# Reading a minibinder's interface with UPF0303 protein DQ237_01550

The starting design is an 89-residue helical minibinder modelled against the bacterial UPF0303 protein DQ237_01550. Every structure and outcome here comes from computation, and none from measurement.

Target sequence: MADPFPSVAELAAEESELQFGSFTNDDAWELGSALVAAGRAENAPVQIEIARNGHRLFSAALPGATPDNVSWIERKSRVVHRFGHSSLLVGQASRERGTSFEAEFGLDPARYAAHGGAFPLLVRDVGPVGVVAVSGLPQLADHRMVVDALRARGARP

Starting design: SNSALRGYTDEEVDALLAEARSLERNIDSYPLTPQERALLGPLAPHSIDHLQRIRAGSIRPKWLRAYLREILDALALIEEMFREAAEAQ

In silico complex, binder last:
Amino acid sequence: MADPFPSVAELAAEESELQFGSFTNDDAWELGSALVAAGRAENAPVQIEIARNGHRLFSAALPGATPDNVSWIERKSRVVHRFGHSSLLVGQASRERGTSFEAEFGLDPARYAAHGGAFPLLVRDVGPVGVVAVSGLPQLADHRMVVDALRARGARP
Amino acid sequence: SNSALRGYTDEEVDALLAEARSLERNIDSYPLTPQERALLGPLAPHSIDHLQRIRAGSIRPKWLRAYLREILDALALIEEMFREAAEAQ
């Protein structure tokens, strides 16, 4: 049996849990390094990107990652930037409304993909300040890789 | 249960590769709108890339079923939209 998509409520709870007190360049290095370590441990063929307010702070291509993965990260990240939620949450919200992201918003599919793997960098009392993104696994696995890395660092006060 | 996907074989992956390549080759022959072309255009190449990774044995078993489900969903979407476009003619 396939695992069901997490509910919007579950995905929103992840965002409430996974907040930073601040997000520095050292935080991006720590998070990116943790993602690299996790991806290497699983031989995951992923691209990893972290940006704060458009500033690229971390970028890595693990063995097997391709330029197509970079394109997917850009499309997923645009969803996070525009909607203020993880790219999986945005896609799931359309599904729970009985439609698809594409049908609901009519945005250019070449620029937007509401597909799991991009997550807002959330600073307590500020909101989203950037995006951490992974592409190269199926969408639920891309999303989970990001969430697990955020959770493992203990979402610092 | 779908026995073709329970324990994949090289032959099953090769069949999906052939299907994905056929859909990629044929997309221009269907009367799709520009929006439909933009939506569907990335799906077959993405599926081919993933199938090639599976064929090469570079996918951990824990992700294999999720990869295959996404591939099957993508190819089914392309086929459905091709059918709908052809019926509208």

The binder meets the target with its second and third helices and the loop between them. Helix 2 runs past target Pro109, Trp72 and Pro45, the loop reaches target Glu42, and helix 3 lies along target Gly136 to Ala141. Each design below is made from, and compared with, the best sequence so far, called the parent sequence.

## 1. His50 to Ala

Q: Is predicted complex formation favoured or disfavoured by His50 to Ala?

A: Disfavoured. His50, in binder helix 2, only grazes target Gly136, yet with alanine the binder cannot be placed reliably. A larger side chain may be useful here, although so light a contact explains little. The parent sequence stays.

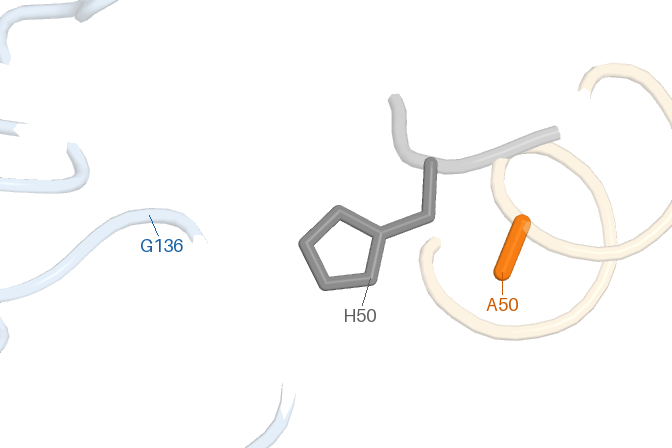
His50 to Ala near target Gly136, with the old side chain in gray, the new one in orange and the target in blue. Only one of the repeated predictions is pictured each time, with dashes for its possible hydrogen bonds; a bond that most other predictions lack is treated as absent in the text.

## 2. Glu70 to Asn

Q: How is modelled binding affected by Glu70 to Asn?

A: Negatively. Glu70, in helix 3, rests against target Pro138 and Gln139 and hydrogen-bonds to the Gln139 backbone. The mutant has no dependable binding mode, perhaps because asparagine is shorter and uncharged. Glu70 is kept.

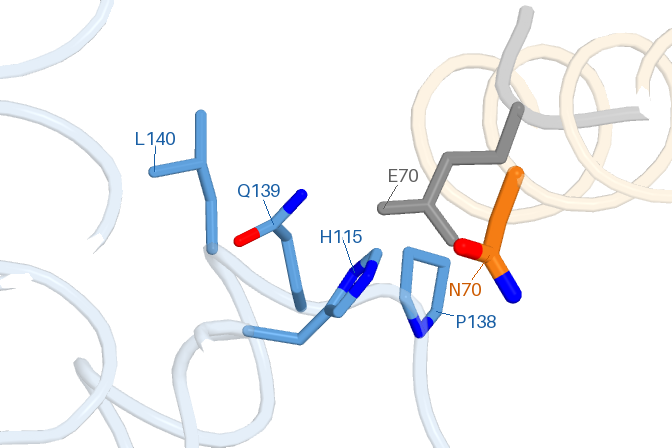
Glu70 to Asn beside target His115, Pro138, Gln139 and Leu140.

## 3. Arg69 to Lys

Q: Is Arg69 to Lys predicted to compromise recognition of the target?

A: Yes, recognition is compromised. Arg69, in helix 3, leans on target Ala2, and with lysine the binder's placement becomes uncertain. Both residues are positive, so arginine's reach or flat guanidinium group may be what matters. Arg69 stays.

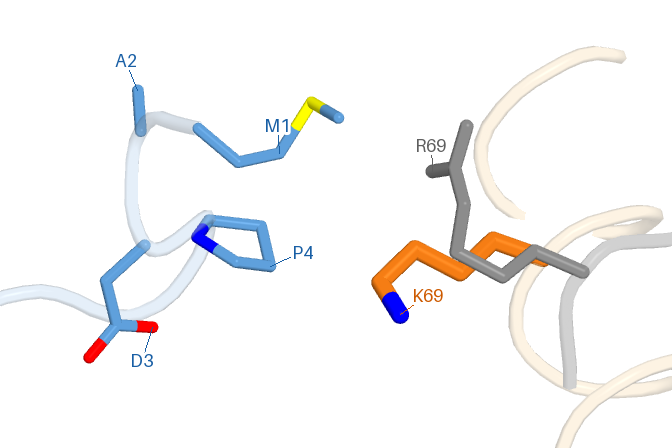
Arg69 to Lys beside target Met1, Ala2, Asp3 and Pro4.

## 4. Trp63 to Tyr

Q: What is the net effect on computed binding of mutating Trp63 to Tyr?

A: Essentially none. Trp63, in helix 3, covers target Glu42, Ala44, Leu137 and Ala141. Tyrosine retains only Leu137 and Ala141, which suggests that a smaller aromatic ring on this hydrophobic patch is enough. The parent sequence keeps tryptophan.

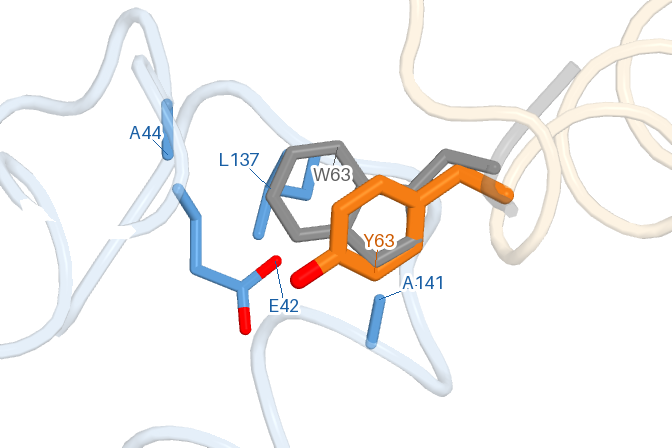
Trp63 to Tyr among target Glu42, Ala44, Leu137 and Ala141.

## 5. Glu19 to Ile

Q: Would Glu19 to Ile help or hurt the predicted interaction?

A: Hurt. Glu19 sits in helix 1 without lasting contact with the target, yet the mutant yields no well-defined complex. The contacts do not explain this result, and the mutation is dropped.

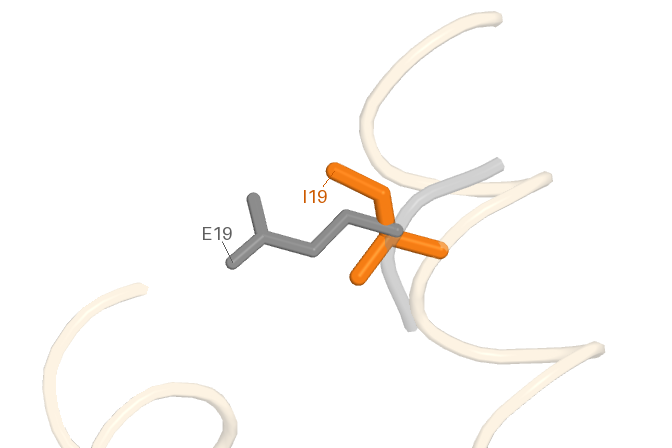
Glu19 to Ile, with no target residue near enough to draw.

## 6. Arg60 to Asn

Q: What happens to predicted affinity when Arg60 to Asn is introduced?

A: It rises sharply. From the binder's loop, Arg60 lies against target Glu42, forming a salt bridge and a hydrogen bond to its backbone. Asparagine keeps only the hydrogen bond. Binder Lys62 now presses against Glu42, while binder His46 loses its hydrogen bond to target Trp72 and binder Arg53 leaves target Pro45.

These contacts hardly account for so large a gain. Asparagine often suits turns, so it may fit the loop better. Asn60 joins the parent sequence.

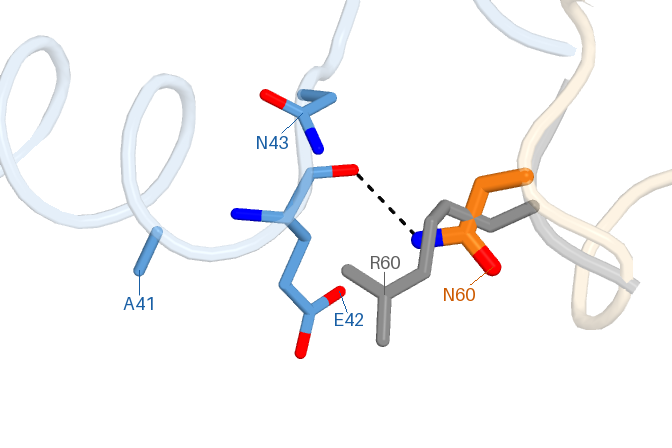
Arg60 to Asn beside target Ala41, Glu42 and Asn43.

## 7. Tyr67 to Met

Q: Is modelled complex formation favoured or disfavoured by Tyr67 to Met?

A: Strongly disfavoured. Tyr67, in helix 3, lies on target Leu137 and Pro138 and hydrogen-bonds to the Gly136 backbone. Methionine is hydrophobic but has neither ring nor hydroxyl, which may be why no convincing complex emerges. Tyr67 stays.

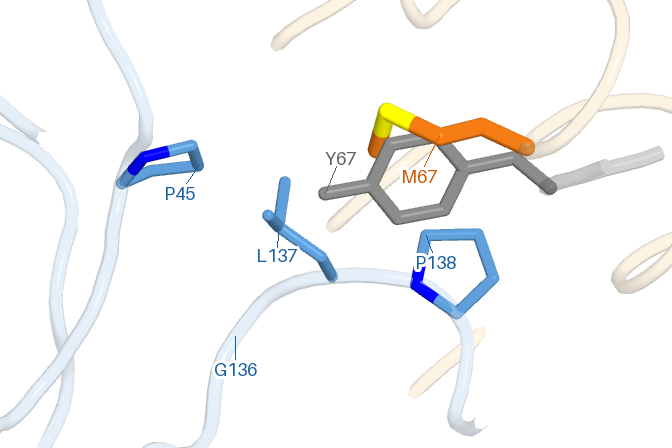
Tyr67 to Met near target Pro45, Gly136, Leu137 and Pro138.

## 8. Tyr67 to Ile

Q: How is predicted binding affected by Tyr67 to Ile?

A: Very negatively. The binder's position becomes doubtful. Isoleucine's short, branched side chain cannot hydrogen-bond to target Gly136 and probably covers Leu137 and Pro138 less well than a flat ring. The parent sequence is unchanged.

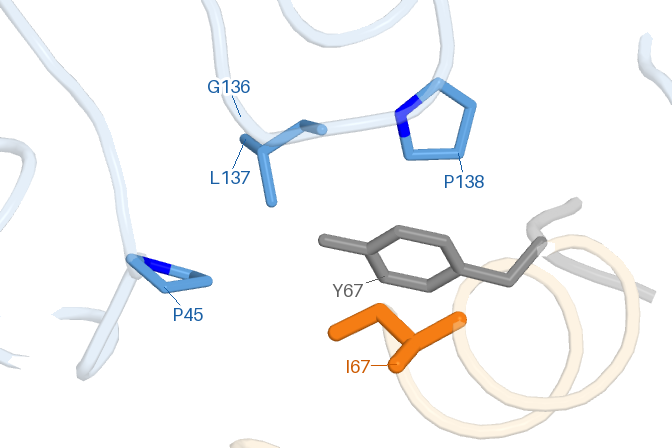
Tyr67 to Ile near target Pro45, Gly136, Leu137 and Pro138.

## 9. Tyr67 to Lys

Q: Does Tyr67 to Lys compromise computed recognition of the target?

A: Yes, severely, and no reliable arrangement is found. Lysine can donate a hydrogen bond, but it would put a flexible, charged chain where the ring meets nonpolar target Leu137 and Pro138, probably a costly exchange. Tyrosine is retained.

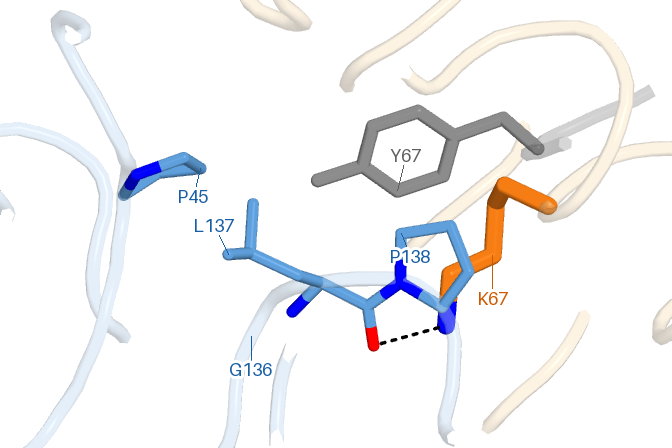
Tyr67 to Lys near target Pro45, Gly136, Leu137 and Pro138.

## 10. Ala38 to Ile

Q: What is the net effect on predicted binding of mutating Ala38 to Ile?

A: A large net loss. Ala38, in helix 2, sits against target Pro109, whereas isoleucine only brushes it and the binder shifts. Binder Arg65 and Arg69 pick up polar contacts with target Asp3, but binder His46 loses target Asp68 and Trp72, and binder Arg53 loses its bond to target Gly64. The extra bulk seems to push helix 2 out of place. Ala38 stays.

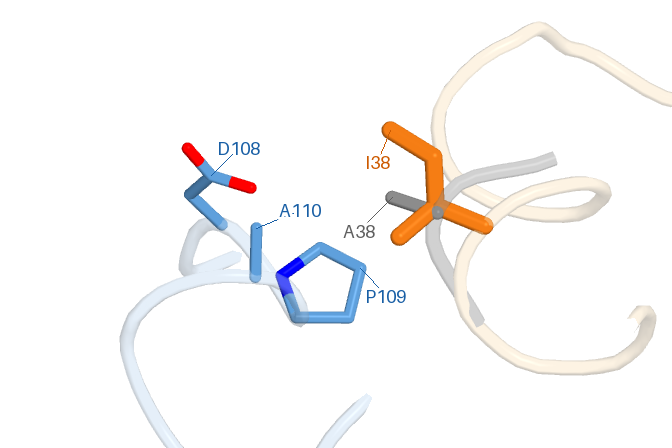
Ala38 to Ile beside target Asp108, Pro109 and Ala110.

## 11. Gln35 to Ile

Q: Would Gln35 to Ile help or hurt the modelled interaction?

A: Neither, really. At this helix 2 position both side chains rest on target Pro109, which apparently accepts either. Binder His46 stops packing against target Trp72, with little overall effect. Gln35 is kept.

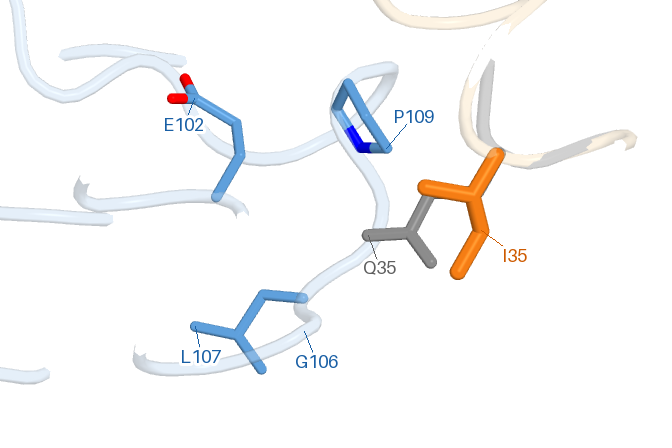
Gln35 to Ile near target Glu102, Gly106, Leu107 and Pro109.

## 12. Glu70 to Leu

Q: What happens to expected affinity when Glu70 to Leu is introduced?

A: It falls steeply, and the complex is left poorly defined. Leucine could in principle touch target Pro138, but its side chain cannot replace glutamate's hydrogen bond to the Gln139 backbone. With the asparagine result, this suggests a need for both reach and a hydrogen-bond acceptor. Glu70 remains.

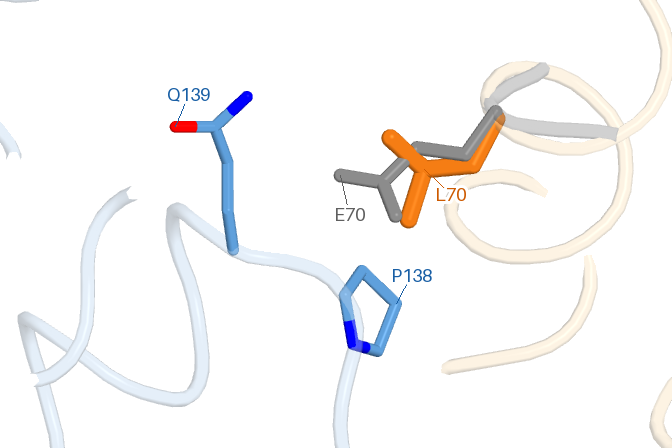
Glu70 to Leu, overlaid on the parent's pose, beside target Pro138 and Gln139.

## 13. Leu39 to Tyr, Ala66 to Leu and Glu70 to Ser

Q: Is predicted complex formation favoured or disfavoured by Leu39 to Tyr, Ala66 to Leu and Glu70 to Ser together?

A: Strongly disfavoured, with no trustworthy placement. In the parent, Leu39 of helix 2 touches target Glu102 and Pro109, while Ala66 and Glu70 of helix 3 meet target Pro138. Tyrosine and leucine may crowd these sites, and serine may fall short of target Gln139, but the effects cannot be separated. None is kept.

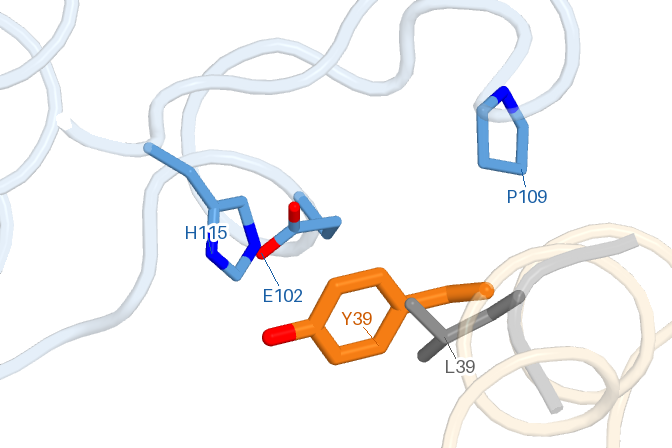
Leu39 to Tyr near target Glu102, Pro109 and His115.

## 14. Gln35 to Leu, Ala38 to Leu and Glu70 to Tyr

Q: How is computed binding affected by combining Gln35 to Leu, Ala38 to Leu and Glu70 to Tyr?

A: Very negatively. The original residues meet target Pro109 from helix 2 and Pro138 and Gln139 from helix 3, whereas the mutant has no clear binding mode. Earlier designs cast suspicion on enlarging Ala38 and replacing Glu70, though this design isolates neither. The parent sequence stands.

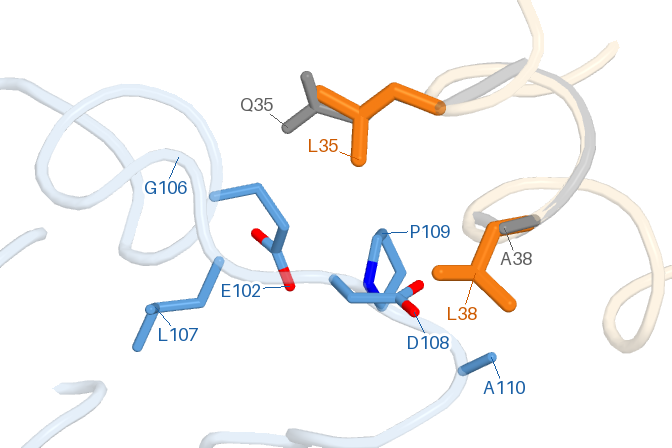
Gln35 to Leu and Ala38 to Leu, overlaid on the parent's pose, near target Glu102 and Gly106 through Ala110.

## 15. His50 to Arg

Q: Does His50 to Arg compromise modelled recognition of the target?

A: No, recognition improves. Where histidine skims target Gly136, arginine hydrogen-bonds to the Leu137 backbone, although binder His46 loses its bond to target Asp68. A long hydrogen-bond donor appears to span the gap, consistent with alanine's poorer result. Arg50 is carried forward.

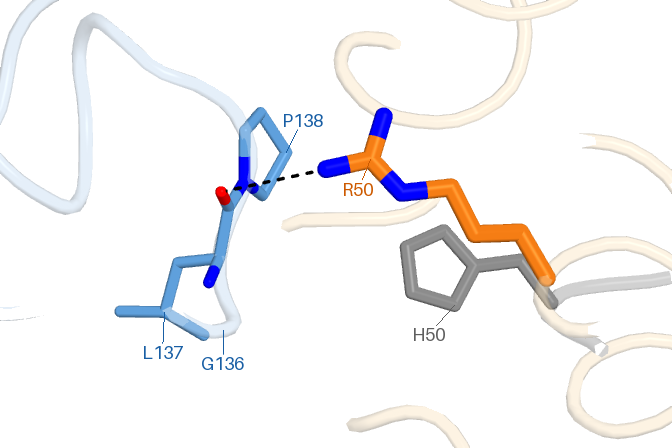
His50 to Arg beside target Gly136, Leu137 and Pro138.

## 16. Leu40 to Ala, Pro42 to Val and Arg53 to Lys

Q: What is the net effect on predicted binding of Leu40 to Ala, Pro42 to Val and Arg53 to Lys, all in helix 2?

A: A net gain. Position 40 has no persistent target contact before or after. Val42 settles against target Trp72 and Arg75, where proline had no steady hold. Lys53 keeps the hydrogen bond to the target Gly64 backbone and adds contact with Pro45. Elsewhere, binder Leu43 meets target Trp72, binder Gln35 bonds to the target Glu102 backbone, and binder His46 regains target Asp68.

Fuller hydrophobic cover of Trp72 is a plausible reason, but no single mutation can take the credit. All three enter the parent sequence.

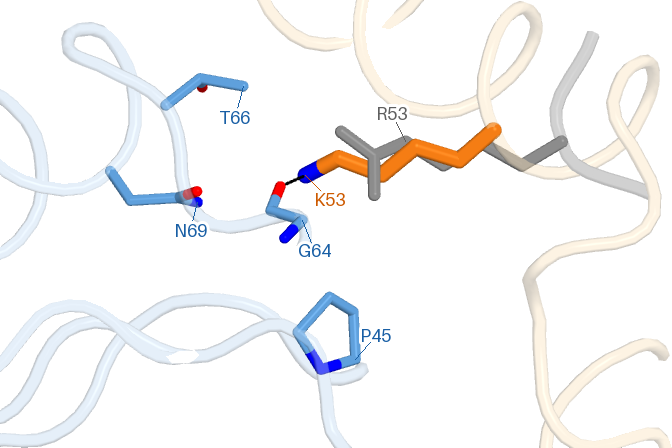
Arg53 to Lys near target Pro45, Gly64, Thr66 and Asn69.

## 17. His46 to Tyr

Q: Would His46 to Tyr help or hurt the computed interaction?

A: Neither, really. His46, in helix 2, lies against target Trp72 and hydrogen-bonds to it and to Asp68. Tyrosine keeps only the packing. Binder Asp49 trades packing against target Thr66 for a bond to Asn69, and binder Arg50 and Lys53 reach target Gly136. Meanwhile binder Leu43 loses target Trp72, and binder Asn60 loses its bond to target Glu42. The changes seem to cancel, and His46 stays.

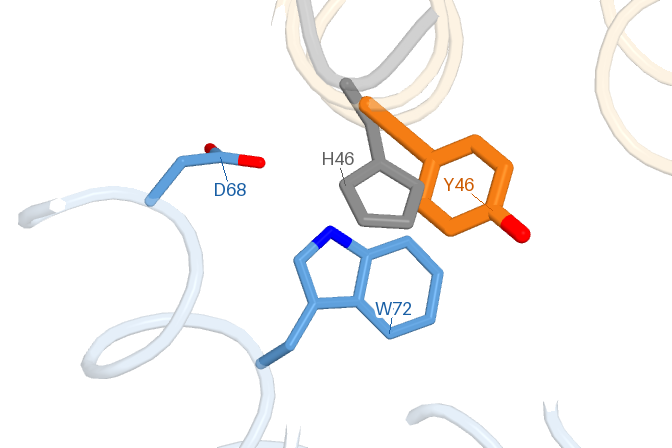
His46 to Tyr beside target Asp68 and Trp72.

## 18. Tyr67 to Lys

Q: What happens to predicted affinity when Tyr67 to Lys is introduced into the current parent sequence?

A: It falls sharply, and the binder again lacks a credible placement. The changes in helix 2 apparently cannot make up for tyrosine's hold on target Gly136, Leu137 and Pro138. Tyr67 is kept.

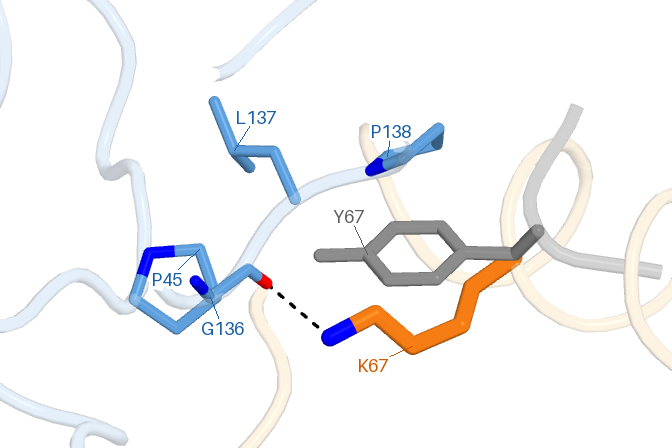
Tyr67 to Lys among target Pro45, Gly136, Leu137 and Pro138.

## What this target wants from a binder

The best sequence is that of design 16: SNSALRGYTDEEVDALLAEARSLERNIDSYPLTPQERALAGVLAPHSIDRLQKIRAGSINPKWLRAYLREILDALALIEEMFREAAEAQ

It carries Leu40 to Ala, Pro42 to Val, His50 to Arg, Arg53 to Lys and Arg60 to Asn. Its predicted binding is far better than the starting design's, and its interface is modelled with confidence.

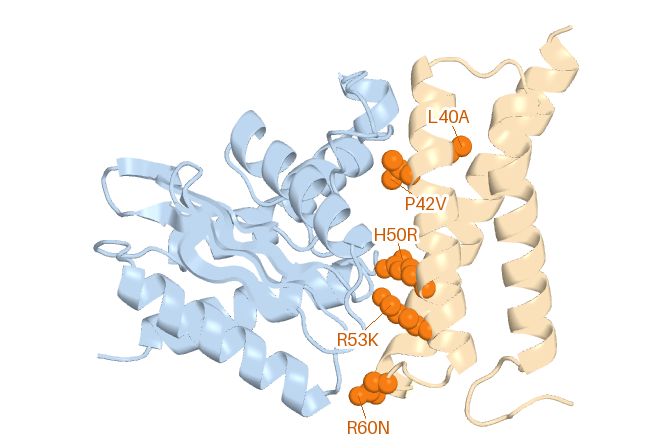
The whole final complex, with the target pale blue, the binder pale orange and side chains that differ from the start as orange spheres.

Along target Gly136 to Ala141, the predictions favour aromatic packing combined with hydrogen bonds to the backbone. On the binder, that means tyrosine at 67, glutamate at 70, a long donor such as arginine at 50, and tryptophan or tyrosine at 63. Nearby, they prefer arginine to lysine at 69. Beside target Glu42, they strongly prefer asparagine to arginine at binder position 60, with Lys62 supplying the salt bridge.

In helix 2, they favour a small residue at 38, which meets target Pro109 alongside Leu39 and the more tolerant position 35. Target Trp72 is covered by binder Val42, Leu43 and a ring at 46, where histidine and tyrosine fare alike. Ala40, Val42 and Lys53 are supported only as a set.

The predictions argue against bulk at 38, non-aromatic residues at 67, alanine at 50, and shorter or nonpolar replacements for Glu70. They also disfavour Glu19 to Ile, so even a binder position away from the interface should not be assumed free to change.